The target was the protein component of bacterial ribonuclease P, the enzyme that trims the 5′ leader from precursor tRNAs.

Target sequence: MKRKFRLRKSTEFQRVRRYGSSFAHPLIVLLALPNEQEFSRFGIAAGRSLGNAVHRNRAKRLMRAALQPLFRHVAPGWDVLLIARKPLLGASFPQIQSALSELSTRAKILTNAR

The starting design was a 73-residue helical minibinder: SEEVRRLAERIAELIRQLREAGFDPSRHIRVFERRVAREAKTPEDLANIMSTFINQLETLLEGARRQLAEAAQ

Predicted structure:
Amino acid sequence: MKRKFRLRKSTEFQRVRRYGSSFAHPLIVLLALPNEQEFSRFGIAAGRSLGNAVHRNRAKRLMRAALQPLFRHVAPGWDVLLIARKPLLGASFPQIQSALSELSTRAKILTNAR
Amino acid sequence: SEEVRRLAERIAELIRQLREAGFDPSRHIRVFERRVAREAKTPEDLANIMSTFINQLETLLEGARRQLAEAAQ
Repeated sequence: MKRKFRLRKSTEFQRVRRYGSSFAHPLIVLLALPNEQEFSRFGIAAGRSLGNAVHRNRAKRLMRAALQPLFRHVAPGWDVLLIARKPLLGASFPQIQSALSELSTRAKILTNAR
Repeated sequence: SEEVRRLAERIAELIRQLREAGFDPSRHIRVFERRVAREAKTPEDLANIMSTFINQLETLLEGARRQLAEAAQ
């Protein structure tokens, strides 16, 4: 995923956390906030409650992989923050994919186009 | 078309409600207008761009109303 499609600055993460609409799943929290760009941006976080750096990095890698097939179906103009929850580390990859798809539908951030 | 007219009425209403809630959507409107100009080749394209914008305005409105409610407490 190209660098321009990533949330990178802490201020960007903070704005989405504060002002975004939040959608919870046992594995993932999705936050979505309209941005002022003509494309969507994605951030991935894993809190210290997941464990050490190895656990957090694994959770982020799994979420990045789950995002790949969904990425092009997200409508432009959204800042999206994905936060891994601890149960994600014990979930199967299809379960993580399903959680992300369900959250994206609930957030109404997917394109209507086929 | 009837669908586009209905979507336009919804957008206008959401913009009015956002301003009433103290949110200035001017920058988001400019982005929407640019997308329409560059990407709306068919009536279906326009309706899809408008539907996306409606979802975005609804998200902003929810946030603006939540902040007003929190400030009133």

The site centred on the target's strand residues S21, L33, P34 and W78. Around them lay an acidic loop carrying E36, Q37 and E38, a loop from A75 to G77, the C-terminal stretch from K108 to N112, and the helical residues R18 and Y19. The binder's helix 2 faced mainly the acidic loop, while its helix 3 crossed the strands.

All structures were modelled, and every effect on binding was a computed judgement of the predicted interface, not a measurement. Each round was compared with the template, the best design up to that point.

## Round 1: R27Q

The binder's R27, in helix 2, lay against the target's E36 and formed a salt bridge with it. R27Q was predicted to impair binding, and the template was kept. The variant could not be placed reliably on the target. Glutamine gives up the positive charge, but without a dependable structure the loss could not be pinned on the salt bridge.

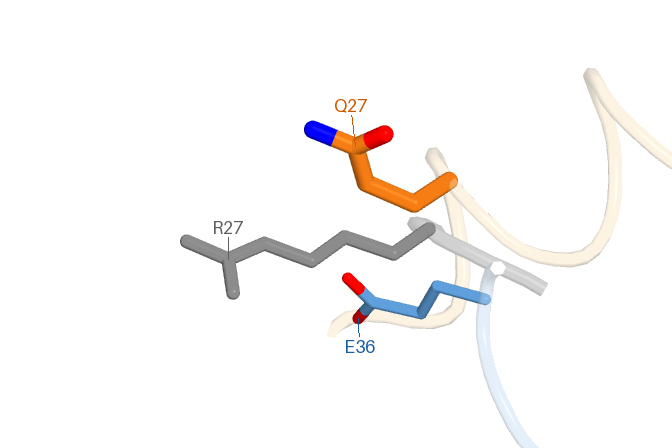
R27Q beside the target's E36, with the old side chain in gray, the new one in orange and target residues in blue. Here and below, any dashes link polar atoms that lie close in one sampled model; the description keeps to bonds found in a majority of the models.

## Round 2: V31E

One helical turn along, the binder's V31 also rested on the target's E36. V31E was predicted to be strongly deleterious and was dropped. Its position on the target was uncertain. A carboxylate here would face a loop that already holds two glutamates, so charge repulsion was a likely cause.

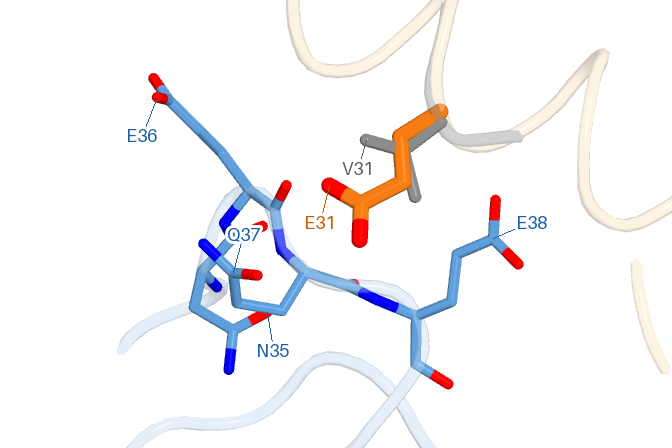
V31E, overlaid on the template's pose, with the target's N35, E36, Q37 and E38.

## Round 3: V31L

V31L put a larger aliphatic side chain in place of the valine touching the target's E36. The variant was predicted to bind far better and became the template. L31 still lay against E36, and an unfavorable approach between the binder's E39 and the target's E38 disappeared. Leucine reaches farther and suits a helix better than valine, so it may have seated the loop more snugly without adding charge.

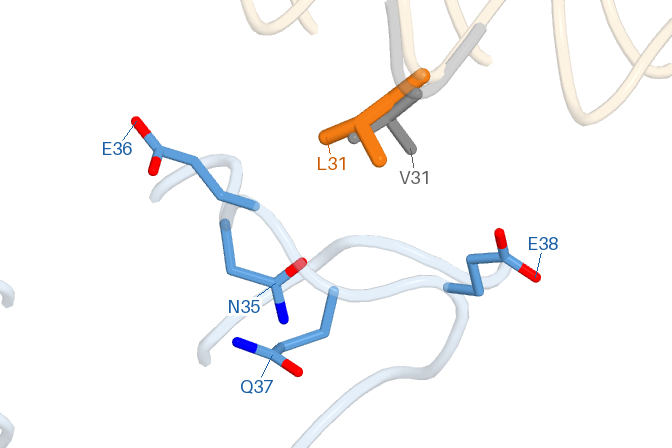
V31L with the target's loop from N35 to E38.

## Round 4: N48Q

The binder's N48, in helix 3, only grazed the target's N112. N48Q was expected to be a much weaker binder and was not kept. Q48 made fuller contact with N112, but the binder's distant R66 lost its hydrogen bond to the backbone of the target's Y19. The extra methylene may have nudged the helix, gaining contact at one end at the expense of the other.

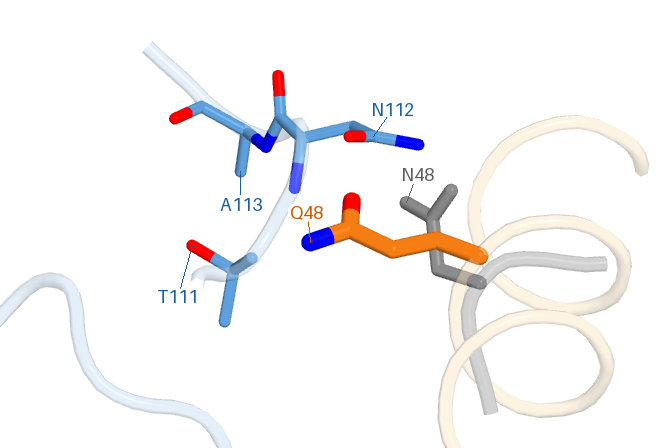
N48Q near the target's T111, N112 and A113.

## Round 5: N48L/N55I

N48L/N55I made two asparagines of helix 3 hydrophobic. N48 had brushed the target's N112, while N55 had leaned on the target's K108 and hydrogen-bonded to its backbone. The predicted effect was strongly negative, so the template stood. No trustworthy complex emerged. Isoleucine cannot supply N55's side-chain hydrogen bond, although either edit could have been responsible.

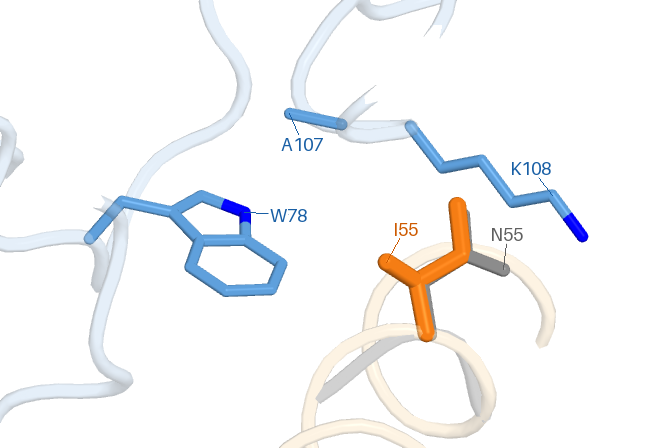
N55I, overlaid on the template's pose, with the target's W78, A107 and K108.

## Round 6: L31A/E58N

In L31A/E58N, the leucine resting on the target's E36 was shortened, and a helix 3 glutamate with no stable target contact was neutralized. The pair was predicted to impair binding severely and was discarded. A31 hardly reached E36 or E38, N58 stayed out of contact, and the binder's H28 moved against E36. Lost bulk at position 31 was the more apparent explanation, though the two edits were not separated.

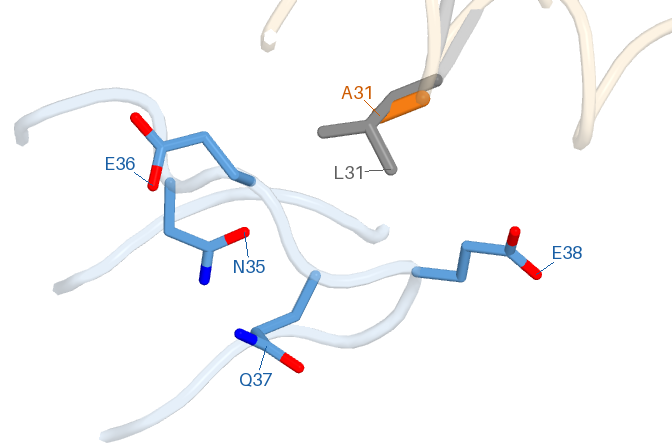
L31A with the target's N35, E36, Q37 and E38.

## Round 7: R35E

R35E reversed the charge of a helix 2 residue that lay on the target's P76. It was predicted to bind worse, leaving the template unchanged. E35 kept only a marginal contact with P76. The shorter side chain probably covered the proline less well, and it brought negative charge near the target's E38.

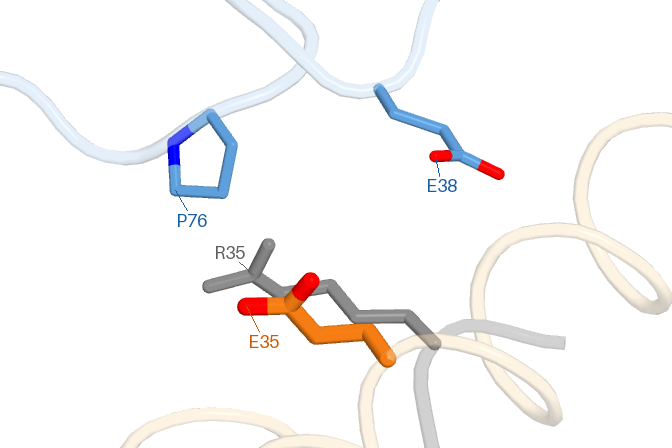
R35E with the target's E38 and P76.

## Round 8: Q67K

Toward the end of helix 3, the binder's Q67 sat against the target's Y19. Q67K was predicted to be beneficial and was carried forward. In this model K67 had no persistent contact with the target, so the contacts did not explain the gain.

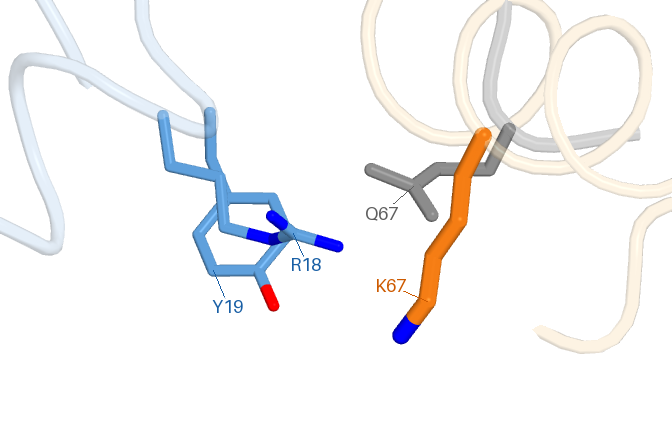
Q67K near the target's R18 and Y19.

## Round 9: Q56M

The binder's Q56 lay on the target's P34 and W78 and hydrogen-bonded to the backbone of P76. Q56M was predicted to bind much worse and was set aside. M56 touched P34, G77 and W78 but made no hydrogen bond. The binder's T52, N55 and T59 lost their packing against the target's A75, K108 and W78, respectively. New contacts appeared from H28 to the target's E36, from N48 to N112 and from N55 to the A107 backbone. This rearrangement suggested that the glutamine's amide had held helix 3 in register.

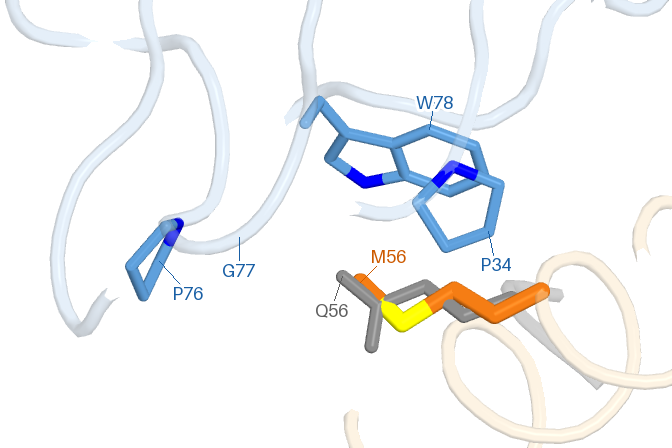
Q56M among the target's P34, P76, G77 and W78.

## Round 10: N55W

N55W placed a large aromatic ring where the binder's asparagine had touched the target's K108 and bonded to its backbone. The edit was predicted to be highly deleterious and was not adopted. W55 still lay against K108, but the hydrogen bond was gone, as were the binder's T52 contact with A75 and its E62 bond to S21. Its H28, R66 and K67 gained contacts with the target's E36, R18 and Y19. The ring probably shifted the helix while giving up a well-placed polar anchor.

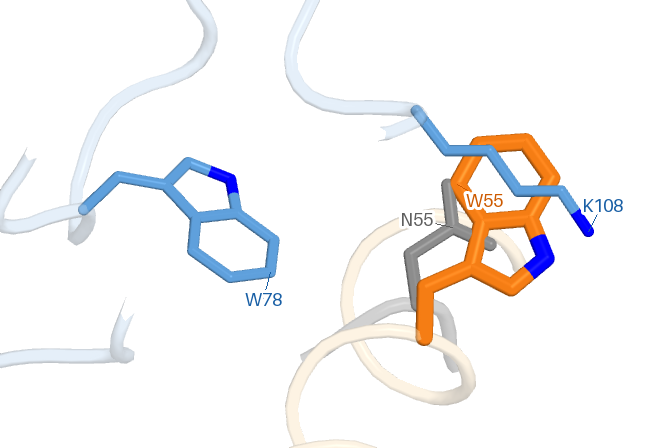
N55W with the target's W78 and K108.

## Round 11: R27S

R27S swapped the arginine paired with the target's E36 for a small hydroxyl side chain. It was predicted to be neutral, and the template retained R27. S27 stayed in contact with E36 and hydrogen-bonded to it. The salt bridge therefore seemed replaceable, and lost charge alone could not account for round 1. Why serine was tolerated where glutamine was not remained unclear.

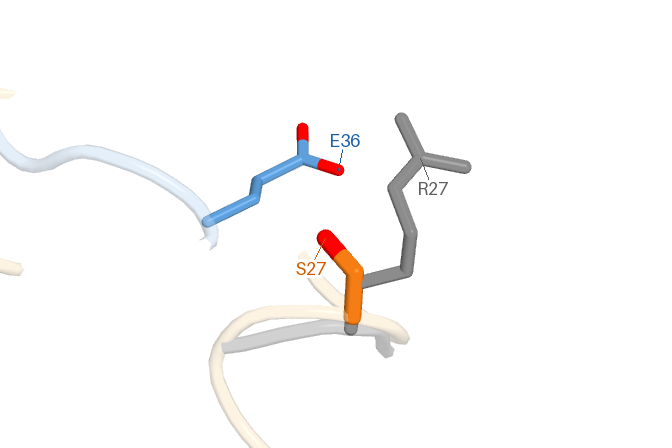
R27S beside the target's E36.

## Round 12: T52M/T59V

T52M/T59V replaced two threonines on helix 3, the first touching the target's A75 and the second its P34 and W78. Together they were predicted to improve binding, and both entered the template. M52 reached the target's A75, W78 and I109, while V59 covered S21, L33, P34 and W78. Elsewhere, the binder's H28 met E36, its R66 bonded to the backbone of R18, and its E70 formed a salt bridge with R18. Nonpolar side chains likely suited the largely hydrophobic surface around W78, but neither edit could be credited alone.

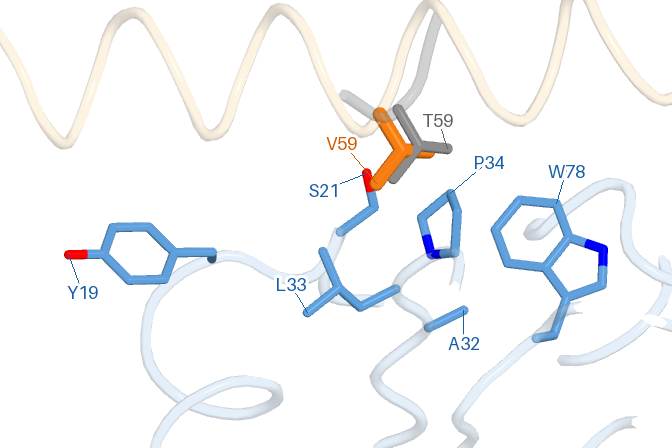
T59V with the target's Y19, S21, A32, L33, P34 and W78.

## Round 13: L31E

By this point the binder's L31 touched both E36 and Q37 of the target. For L31E, the predicted effect was sharply negative, and leucine stayed. As in round 2, the variant found no convincing placement. Trading a nonpolar contact for an acid beside the acidic loop was again the probable cause.

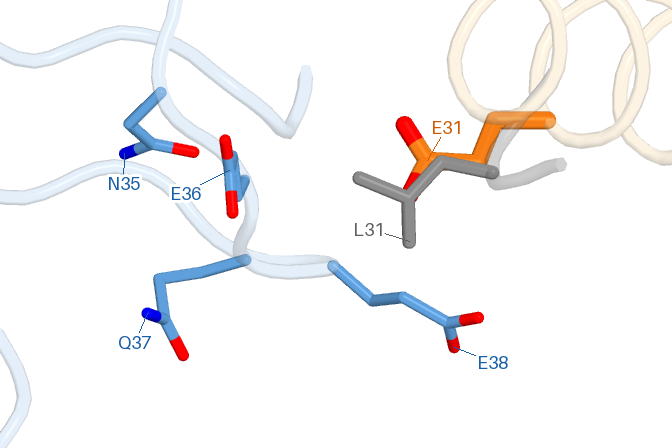
L31E with the target's loop from N35 to E38.

## Round 14: M52K/Q56M

M52K/Q56M altered two neighbors over the target's W78. M52 had also contacted A75 and I109, and Q56 had touched P34 and bonded to the P76 backbone. The variant was expected to be a far weaker binder and was dropped. Its modelled pose was unreliable. Lysine would bring a charge into a nonpolar patch, but Q56M had already been costly alone, so the share due to M52K was unknown.

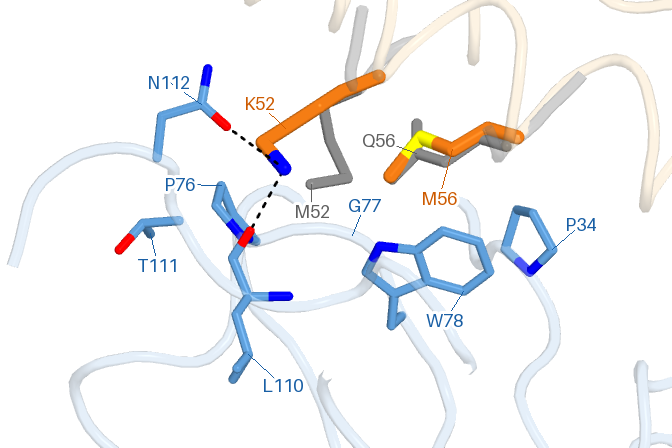
M52K/Q56M with the target's P34, P76, G77, W78, L110, T111 and N112.

## Round 15: N55I/Q56L

N55I/Q56L put aliphatic side chains in place of the binder's two amides that bonded to the target's backbone at K108 and P76. This was predicted to impair binding heavily, and the template was retained. No dependable binding geometry was found. In line with rounds 9 and 10, hydrophobic bulk seemed a poor substitute for these directional bonds.

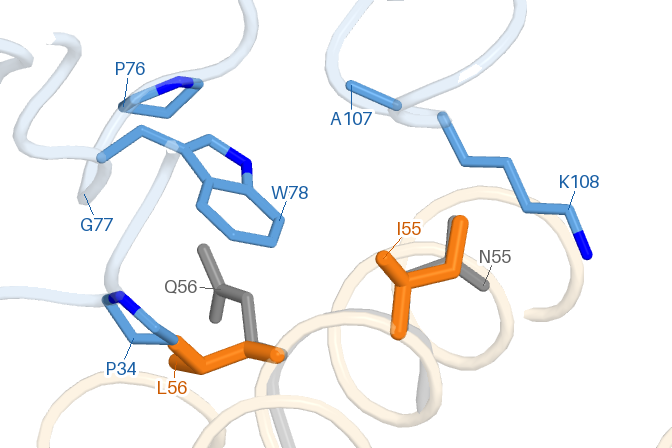
N55I/Q56L, overlaid on the template's pose, with the target's P34, P76, G77, W78, A107 and K108.

## Round 16: N48E/V59A

In the current template, N48 hydrogen-bonded to the target's N112, and V59 spanned the target's S21, L33, P34 and W78. N48E/V59A was predicted to be deleterious and was not kept. E48 bonded to the N112 backbone, while A59 reached only P34 and W78. The binder's M52 lost W78 and I109, and its E70 lost R18, although Q56 and R66 gained bonds to the target's backbone at G77 and Y19. Thinner hydrophobic packing was a plausible cause, but the added acid may also have contributed.

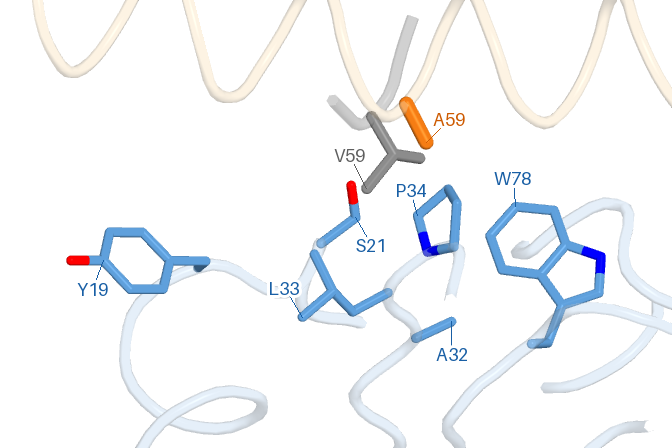
V59A with the target's Y19, S21, A32, L33, P34 and W78.

## Round 17: N48V

N48V on its own removed the amide that hydrogen-bonded to the target's N112. The variant was predicted to bind worse, so asparagine remained. V48 scarcely met N112. Given the result with glutamine, this position appeared to need both a polar group and the right length.

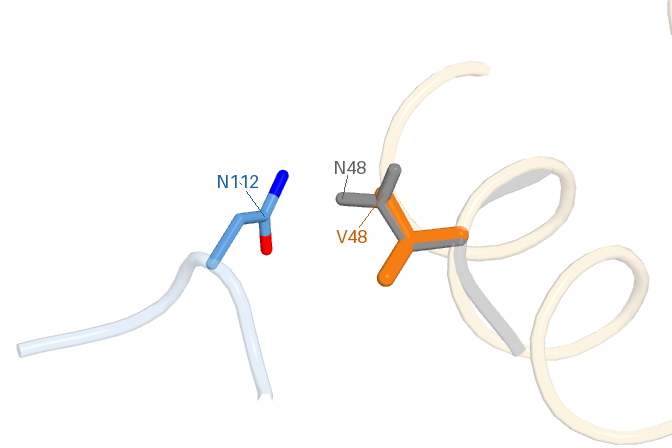
N48V beside the target's N112.

## Round 18: R27E/N48K

R27E/N48K changed the binder's salt-bridge partner for the target's E36 and its hydrogen-bond partner for N112. The combination was predicted to be strongly deleterious and was discarded. E27 still touched E36 but without the salt bridge, and K48 only skimmed N112. The binder's L31 lost its contact with Q37, and N55 lost its bond to the K108 backbone. Repulsion at the acidic loop and a poor fit at position 48 could each have played a part.

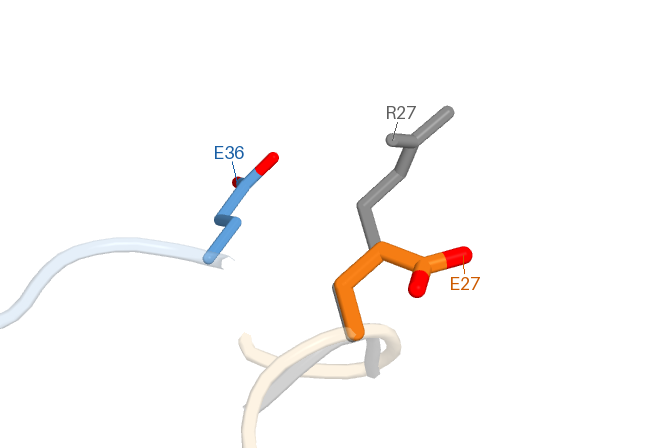
R27E beside the target's E36.

## The final design

The best design was the template from round 12, carrying V31L/T52M/T59V/Q67K. It was predicted to bind far better than the start, and its interface was modelled with confidence.

Final sequence: SEEVRRLAERIAELIRQLREAGFDPSRHIRLFERRVAREAKTPEDLANIMSMFINQLEVLLEGARRKLAEAAQ

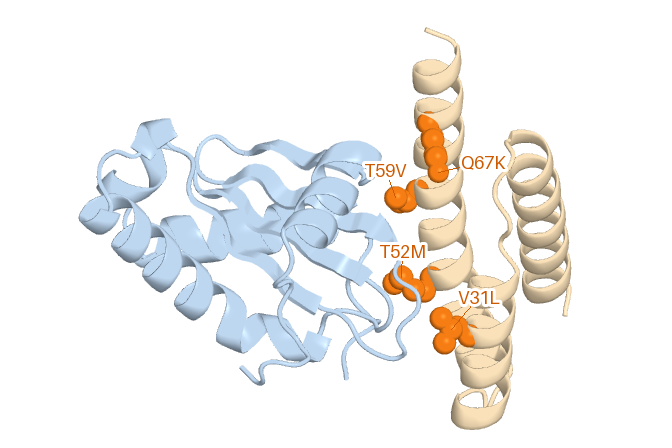
The final complex, with the target in pale blue, the binder in pale orange and the side chains that differ from the start as orange spheres.

## What this target wants

At the target's acidic loop, the predictions favored a sizeable nonpolar residue at binder position 31, with leucine the best tried, surrounded by arginines. R27 paired with the target's E36, R34 and R38 paired with E38, and R35 lay on P76 and bonded to the Q37 backbone. Serine could stand in at 27, whereas glutamine could not. Glutamate was disfavored at 31 and 35, and possibly at 27.

Over the target's P34 and W78, the predictions favored hydrophobic cover from the binder's M52 and V59, introduced together, with L60 alongside. They also favored keeping three amides: Q56 for the target's P76 backbone, N55 for its K108 backbone and N48 for N112. At the far end of helix 3, lysine was preferred to glutamine at 67 for unclear reasons, though it touched Y19 in the final model, while R66 and E70 engaged R18.

The changes to avoid, by these predictions, were acids facing the acidic loop, probably smaller side chains at 31 and 59, and hydrophobic or longer replacements for the three amides.